# Designing a minibinder against a bacteriophage protein

The target is a bacteriophage protein from Pseudomonadota.

Target sequence: MTTKASTGLRNHMLATGSLKATLDGGFLELYGCPEVSIPATADAALDPAVHKLLARIYSDGTSAGLTLSATAADGFIEKLSTQTWTGTVIESGTVRFFRFVGASDAGGLSITLPRLQGTVARAGADLNITSVDLAVGAPQAVNFFSIALPAF

Starting binder: DPSNVSDLSPDEAQDFLEFLLFSEYERALNSTLYVSGNVLEIVKKLHEKHGKPGLEKEVVEMFREFRRELARGGLDIRRFFRRFVRRFFPFRRQ

Computed backbone of the complex, before any changes:
């Protein structure tokens, strides 16, 4: 599976502003679900009975929005190096995918909200974490996070 | 899927490193936009456990070269992997 940009994110990048300007101030959300239930698009509504929010990642661990680097190089932009991206696991489960979303995004069906969705695994995924089995109350960090537009 | 690098044999560590870098290459080839999360952290851990000592800064620099070549296209991933392993790891299968 490949990284998915919502219709809202793609349209914003084409007509309104940069990927950084659109995503800054948002959060990474880590979701558990059966593998077959990973949404086919980032526009898709999440179903709380199926897609469980396991952790939300902040720049201060609790509330502050995430910031991407001030500059891009070689078609990459990345986590702002001075930030520590962490959160606390709020429900135990096996993480399968993430969404990078804006602060006001409730996870409904949308063609206007900017979202970036990708897979999570121990290796070979868009986001790779040491353990995909998250335990409620434990800290969760994301130490490196880059977004790329390849030249191909 | 051995993300705990401390338990890998040298051969397993080489295979895992190959999997990591080739996976990044394949995702770059098959995407117009993609996320690369924590790959460098895992590469640094593999180097710490299995690599030649004293080259930590150079590993980061060559990983940045990897990203630049991915972004430009035309990367010979097997040649890059052999160079990366030869420079930073004492693996025997080269």
């Amino acid at each position: 599976m490949t990284t998915k940009a919502s219709t809202g994110l793609r349209n914003h990048m084409l007509a309104t502003g940069s990927l950084k300007a659109t995503l800054d101030g948002g959060f990474l959300e880590l979701y558990g679900c059966p593998e077959v239930s990973i949404p086919a698009t980032a526009d898709a509504a999440l179903d709380p009975a199926v897609h469980k929010l396991l952790a939300r990642i902040y720049s201060d661990g609790t509330s502050a929005g995430l910031t991407l680097s001030a500059t891009a190089a070689d078609g990459f932009i990345e986590k702002l190096s001075t930030q520590t991206w962490t959160g606390t696991v709020i429900e135990s489960g096996t993480v399968r995918f993430f969404r990078f979303v804006g602060a006001s995004d409730a996870g409904g069906l949308s063609i206007t909200l900017p979202r970036l969705q990708g897979t999570v695994a121990r290796a070979g995924a868009d986001l790779n974490i040491t353990s995909v089995d998250l335990a409620v109350g434990a800290p969760q960090a994301v130490n490196f996070f880059s977004i790329a537009l390849p030249a191909f | 899927d051995p993300s705990n690098v401390s338990d890998l044999s040298p051969d397993e560590a080489q295979d895992f490193l190959e999997f990591l870098l080739f996976s990044e290459y394949e995702r770059a080839l098959n995407s117009t936009l993609y996320v690369s999360g924590n790959v460098l952290e895992i590469v640094k851990k593999l180097h710490e456990k299995h690599g030649k000592p004293g080259l930590e800064k150079e590993v980061v620099e060559m990983f940045r070269e990897f990203r630049r070549e991915l972004a430009r296209g035309g990367l010979d991933i097997r040649r890059f992997f052999r160079r990366f392993v030869r420079r930073f790891f004492p693996f025997r299968r080269q």

Every structure and binding effect described here is computed, not measured.

## Lys44Met

Q: What does Lys44Met do in the binder's second helix?

A: The design is predicted to bind better than the start and becomes the incumbent. Lys44 only grazes target Phe144, and methionine makes no consistent contact in this model, so the contacts leave the gain unexplained.

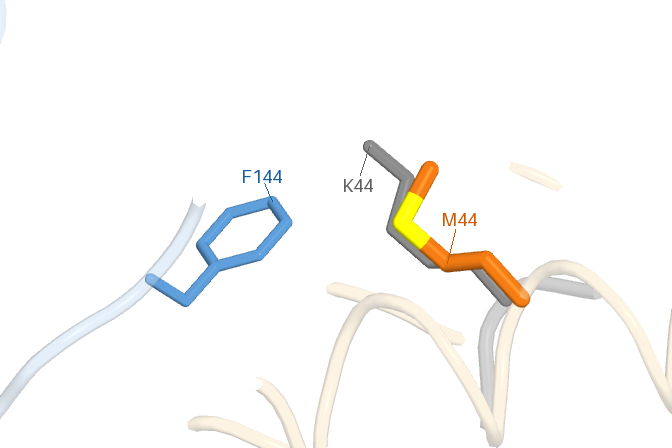
Lys44Met beside target Phe144, with the old side chain gray, the new one orange and the target blue. In every panel, a dashed line is a polar contact in that particular model; the text follows the consensus of the predictions, so the two can differ.

## Tyr34Met, Ser36Met and Asn38His

Q: How do Tyr34Met and Ser36Met in the binder's strand fare with Asn38His just beyond it?

A: They score far below the incumbent and are dropped. Tyr34 and Ser36 pair backbones with target Ala148 and Ser146, while Asn38 hydrogen-bonds to the backbone of target Asn128, Asn143 and Phe144. The edited binder cannot be placed reliably. Histidine may fit that network poorly, but no edit is isolated.

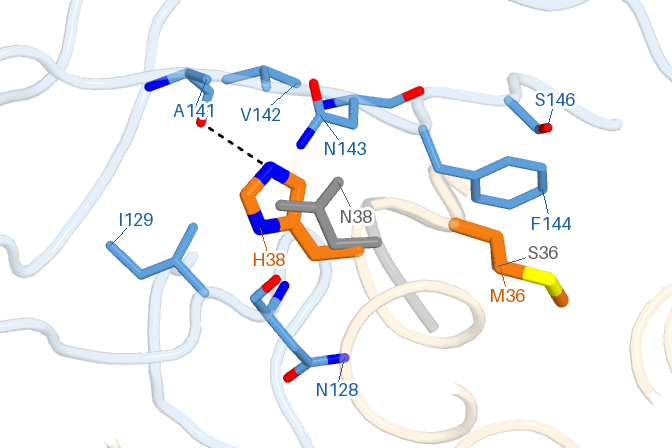
Asn38His and Ser36Met near target Asn128, Asn143, Phe144 and Ser146.

## Glu41Asp

Q: What follows when Glu41Asp shortens an acid in the second helix?

A: The edit is predicted to be neutral, and the incumbent stays. Either acid hydrogen-bonds to target Asn143 and rests against Phe144, so the extra length seems unnecessary.

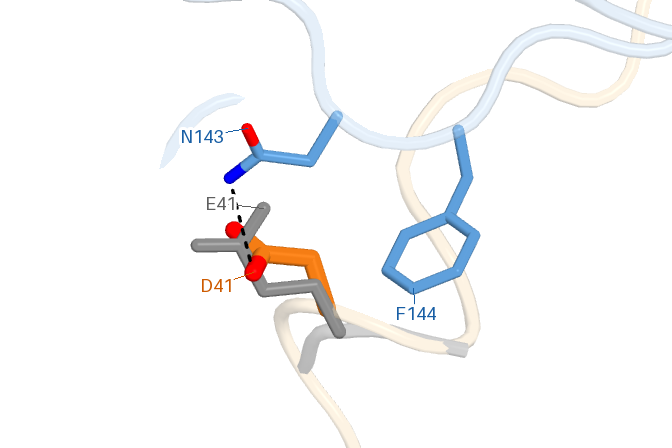
Glu41Asp beside target Asn143 and Phe144.

## Thr32Ser, Glu41Asp and Ala71Val

Q: What if Glu41Asp comes with Thr32Ser in a loop and Ala71Val in the third helix?

A: This design is predicted to bind more tightly, and all three edits are carried forward. Val71 keeps alanine's contact with target Phe76 and backbone bond to Ala151, and also reaches Pro150. Binder residue 32 stays peripheral, while Asp41 here contacts only target Phe144. Added nonpolar packing by valine is a plausible cause, though it is not tested alone.

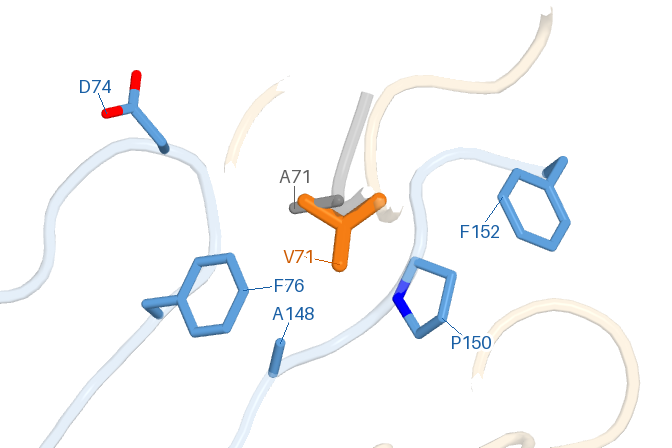
Ala71Val near target Phe76, Pro150 and Phe152.

## Val39Ala, Val71Ala and Arg72Ala

Q: How does the binder respond to three helical alanines, Val39Ala, Val71Ala and Arg72Ala?

A: It is predicted to bind far more weakly, so none is kept. Residue 71 loses target Pro150, residue 72 loses a faint contact with target Ala151, and residue 39 still skims target Asn128. These small changes hardly explain so large a drop.

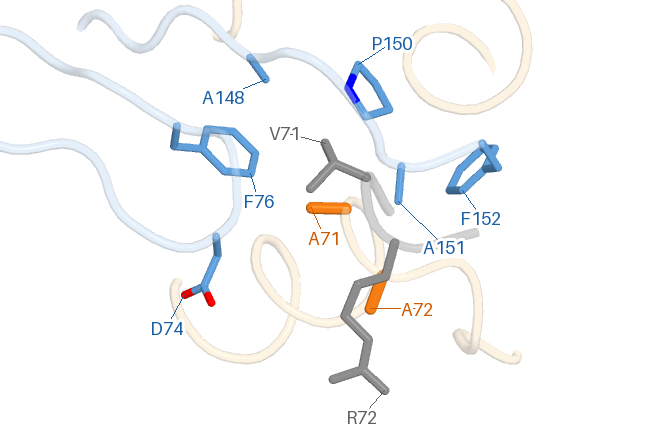
Val71Ala and Arg72Ala near target Phe76, Pro150, Ala151 and Phe152.

## Phe19Val, Tyr34Gln and Val35His

Q: What comes of Phe19Val in the first helix with Tyr34Gln and Val35His in the strand?

A: The set is predicted to be severely damaging and is discarded. Phe19 lies against target Ala123 and Gly124, Tyr34 against target Phe76 and Ala148, and Val35 among target Thr3, Leu116, Asp126 and Phe145. After the edits, most of this packing disappears and the binder shifts, with His35 taking over the backbone bond to target Ala148. Polar side chains probably suit this largely nonpolar stretch poorly.

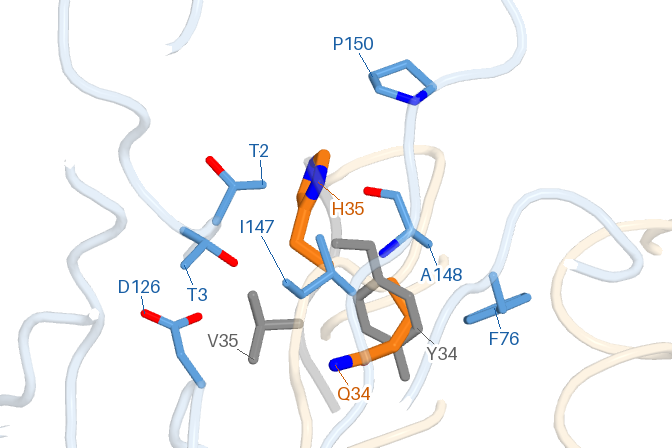
Val35His and Tyr34Gln near target Thr3, Phe76, Asp126 and Ala148.

## Phe19Glu, Ser32Phe and Arg72Ser

Q: Where do Phe19Glu, Ser32Phe and Arg72Ser leave the design?

A: It scores far below the incumbent, which stands. Glu19 retains target Ala123 but loses Gly124, and binder residues 32 and 72 remain marginal. Placing a charge where an aromatic ring packed may be costly, although the other edits could contribute.

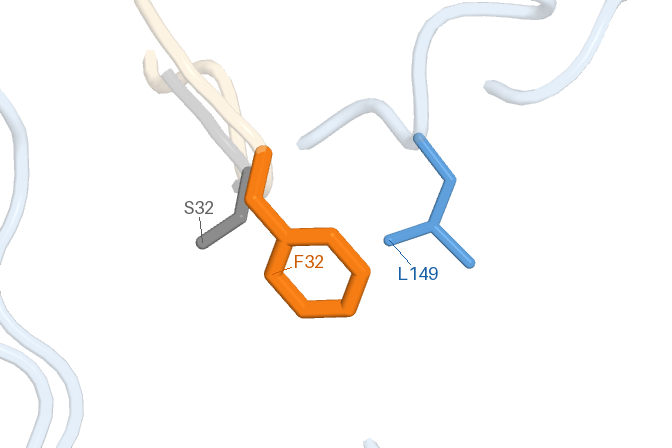
Ser32Phe beside target Leu149.

## Leu29Glu

Q: Does Leu29Glu in the first helix change anything?

A: It is predicted to be tolerated, with no gain, so leucine stays. Leu29 leans on target Phe152, which glutamate scarcely reaches, suggesting that this contact contributes little.

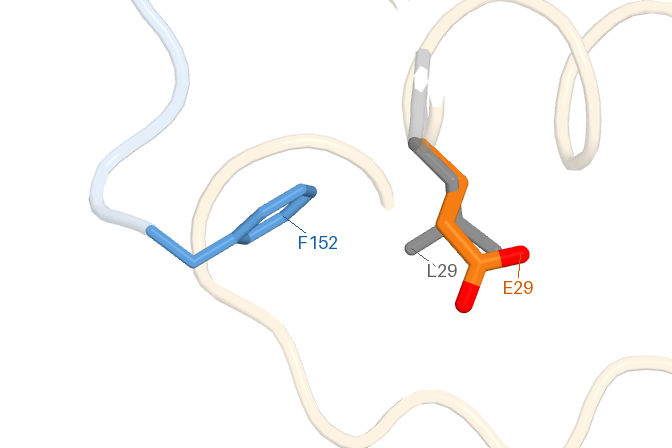
Leu29Glu beside target Phe152.

## Tyr34Met

Q: What does Tyr34Met do alone?

A: The design is predicted to bind worse, and tyrosine remains. Methionine preserves the backbone bond to target Ala148 but gives up the packing against Phe76 and Ala148. A flat aromatic ring apparently covers this surface better than a flexible chain.

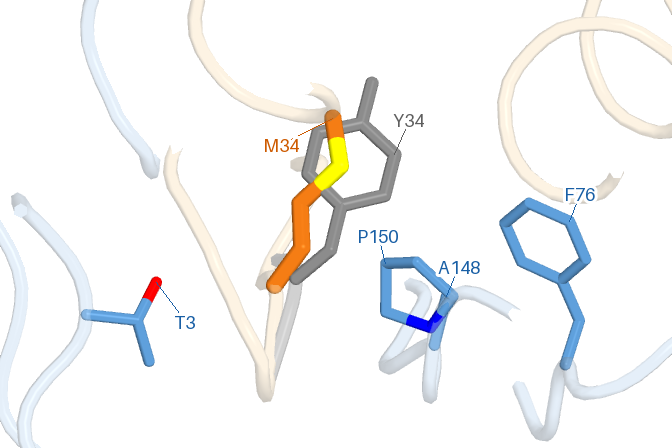
Tyr34Met near target Phe76, Ala148 and Pro150.

## Gly73Phe

Q: How does Gly73Phe fare in the loop after the third helix?

A: It is predicted to be deleterious and is left out. Phenylalanine settles against target Phe152, which glycine only brushes, so the contacts do not explain the loss. The loop may need glycine's backbone freedom.

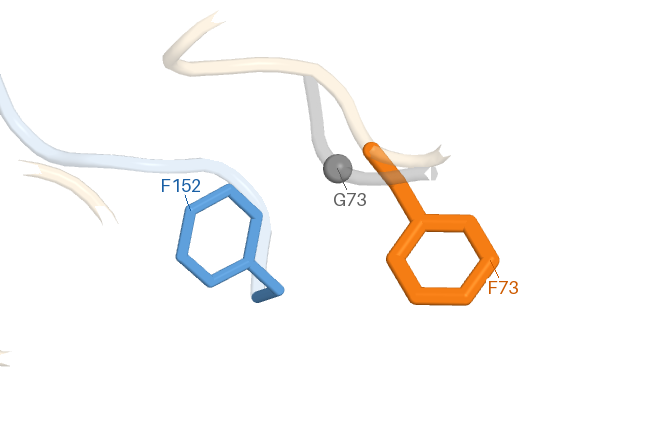
Gly73Phe beside target Phe152.

## Asn4Asp, Ala28Tyr and Arg67Trp

Q: What is the joint effect of Asn4Asp near the N-terminus and the helical edits Ala28Tyr and Arg67Trp?

A: The design scores about level with the incumbent and is not adopted. Tyr28 gains packing against target Phe76, Pro150 and Phe152, plus a hydrogen bond to Ala151. Trp67 keeps target Phe76 but forfeits the salt bridge to Glu78, and binder residue 4 moves from target Arg122 to Thr130 and Ser131. Gains and losses may cancel.

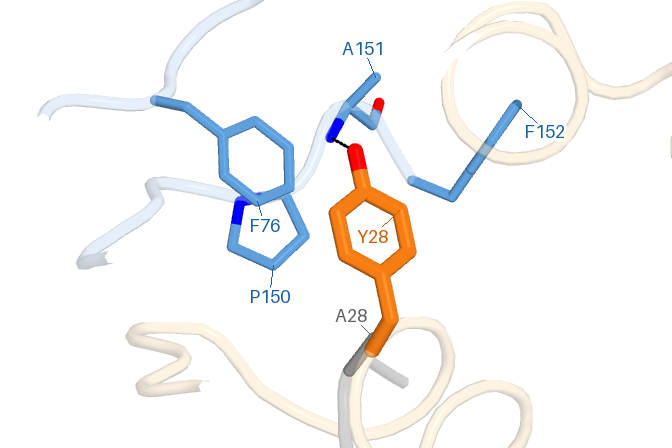
Ala28Tyr near target Phe76, Pro150, Ala151 and Phe152.

## Ser36Thr, Asp41Tyr and Lys57Glu

Q: What about Ser36Thr, Asp41Tyr and Lys57Glu?

A: Together they are predicted to be neutral, leaving the incumbent in place. Thr36 maintains the strand pairing with target Ser146, and Tyr41 keeps target Phe144 while adding Thr130 and Asn143. Residue 57, in the binder's third helix, makes no lasting contact either way.

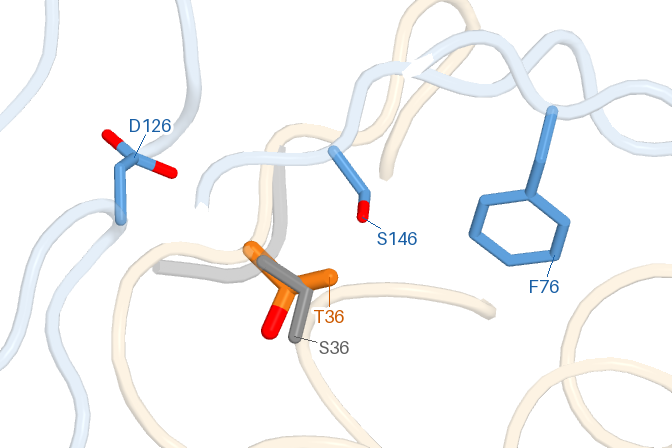
Ser36Thr near target Phe76, Asp126 and Ser146.

## Asp1Gly

Q: What does Asp1Gly do at the binder's N-terminus?

A: It is predicted to be beneficial and joins the incumbent. Neither residue holds a target contact, but binder Pro2 and Ser3 gain hydrogen bonds from their backbones to target Arg122, and binder Val5 now packs there. Bonds to target Thr3 and Asn128 are lost elsewhere. The benefit may be indirect, with glycine letting the tail settle differently.

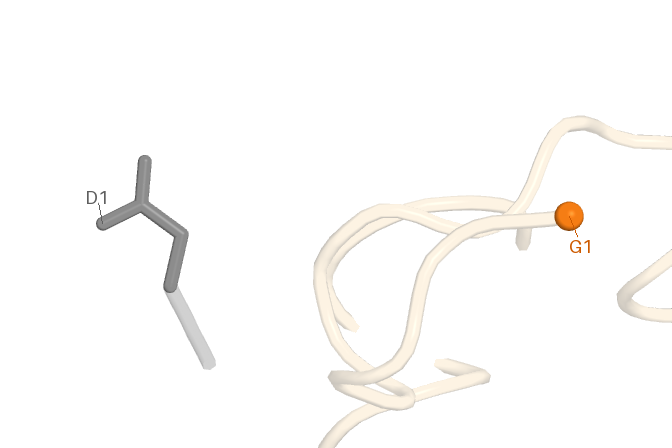
Asp1Gly, with the old binder laid onto the new pose and no target residue near enough to draw.

## Arg27Ile, Asn30Arg and Asp41Arg

Q: How do Arg27Ile and Asn30Arg in the first helix combine with Asp41Arg?

A: The design is predicted to bind much worse and is set aside. Ile27 still touches target Ala125 but loses arginine's hydrogen bond to that backbone and its salt bridge to target Asp126. Arg30 stays peripheral, and Arg41 adds a hydrogen bond to target Thr130. Losing Arg27's polar contacts is the likeliest cause, though it is not isolated.

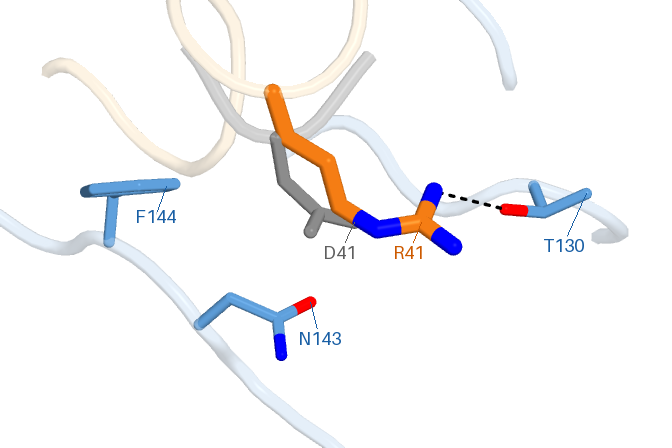
Asp41Arg near target Thr130, Asn143 and Phe144.

## Val5Thr, Leu20Trp and Ile42His

Q: What happens with Val5Thr in the tail and Leu20Trp and Ile42His in the helices?

A: The design scores below the incumbent, which is retained. Thr5 lets go of target Arg122 and Thr130, while Trp20 meets target Ala123 as leucine does. His42 gains a hydrogen bond to target Asn128 but loses Ile129. Lost packing may outweigh the new bond.

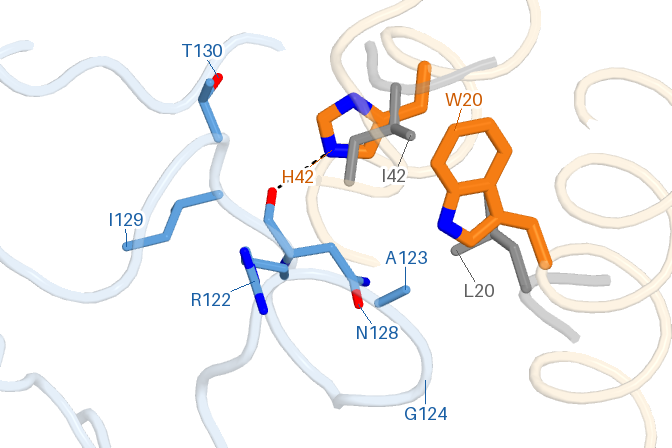
Ile42His and Leu20Trp near target Ala123, Asn128 and Ile129.

## Ile42Val

Q: What is the effect of removing one carbon with Ile42Val?

A: The binder is predicted to bind more weakly, so isoleucine stays. Valine reaches target Asn128 but not Ile129, and binder Val5 loses part of its hold. Histidine misses target Ile129 too, which suggests that this nonpolar contact matters.

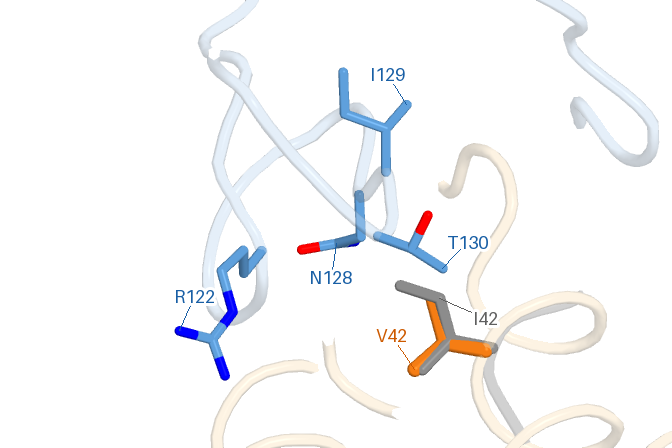
Ile42Val near target Asn128, Ile129 and Thr130.

## Ser3Asn

Q: How does Ser3Asn fare in the tail?

A: The edit is predicted to be damaging and is not kept. Both residues hydrogen-bond to target Arg122 through their backbone, so the contacts offer no explanation.

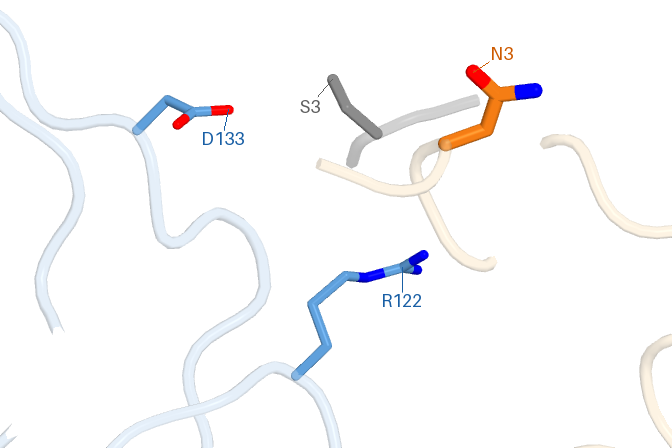
Ser3Asn near target Arg122 and Asp133.

## What this target wants from a binder

The best design carries Asp1Gly, Thr32Ser, Glu41Asp, Lys44Met and Ala71Val. It is predicted to bind far better than the start, with a confidently modelled interface.

Its sequence: GPSNVSDLSPDEAQDFLEFLLFSEYERALNSSLYVSGNVLDIVMKLHEKHGKPGLEKEVVEMFREFRRELVRGGLDIRRFFRRFVRRFFPFRRQ

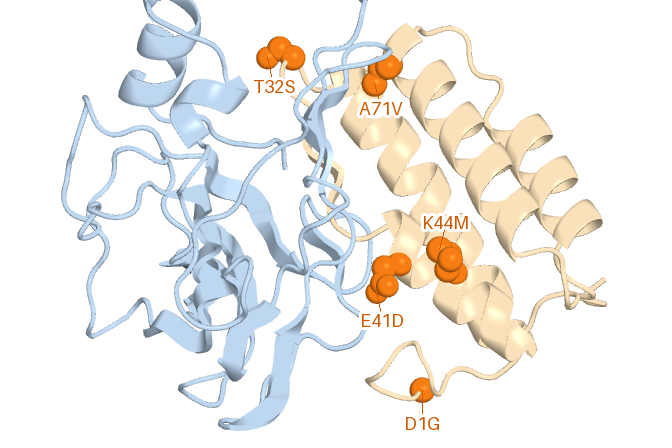
The whole final complex, with the target pale blue, the binder pale orange and side chains that differ from the start as orange spheres.

The predictions favor a binder strand and adjoining loop, residues 34 to 38, that pair with the backbone of target Ala148, Ser146, Asp126, Asn128 and Phe144. Single edits support aromatic Tyr34 against target Phe76, Ile42 long enough to reach target Ile129, and small residues at binder positions 1, 3 and 73. Methionine is preferred to lysine at 44, and meets target Phe144 in the best design.

Combined edits point, less certainly, to nonpolar Val5, Phe19, Val35 and Val71 in the binder, to Asn38 for hydrogen bonding, and to Arg27 opposite target Asp126. Binder positions 29 and 41 appear more permissive.

The predictions argue against putting polar groups at the main packing positions, shortening Ile42, or adding bulk merely to gain a contact with target Phe152.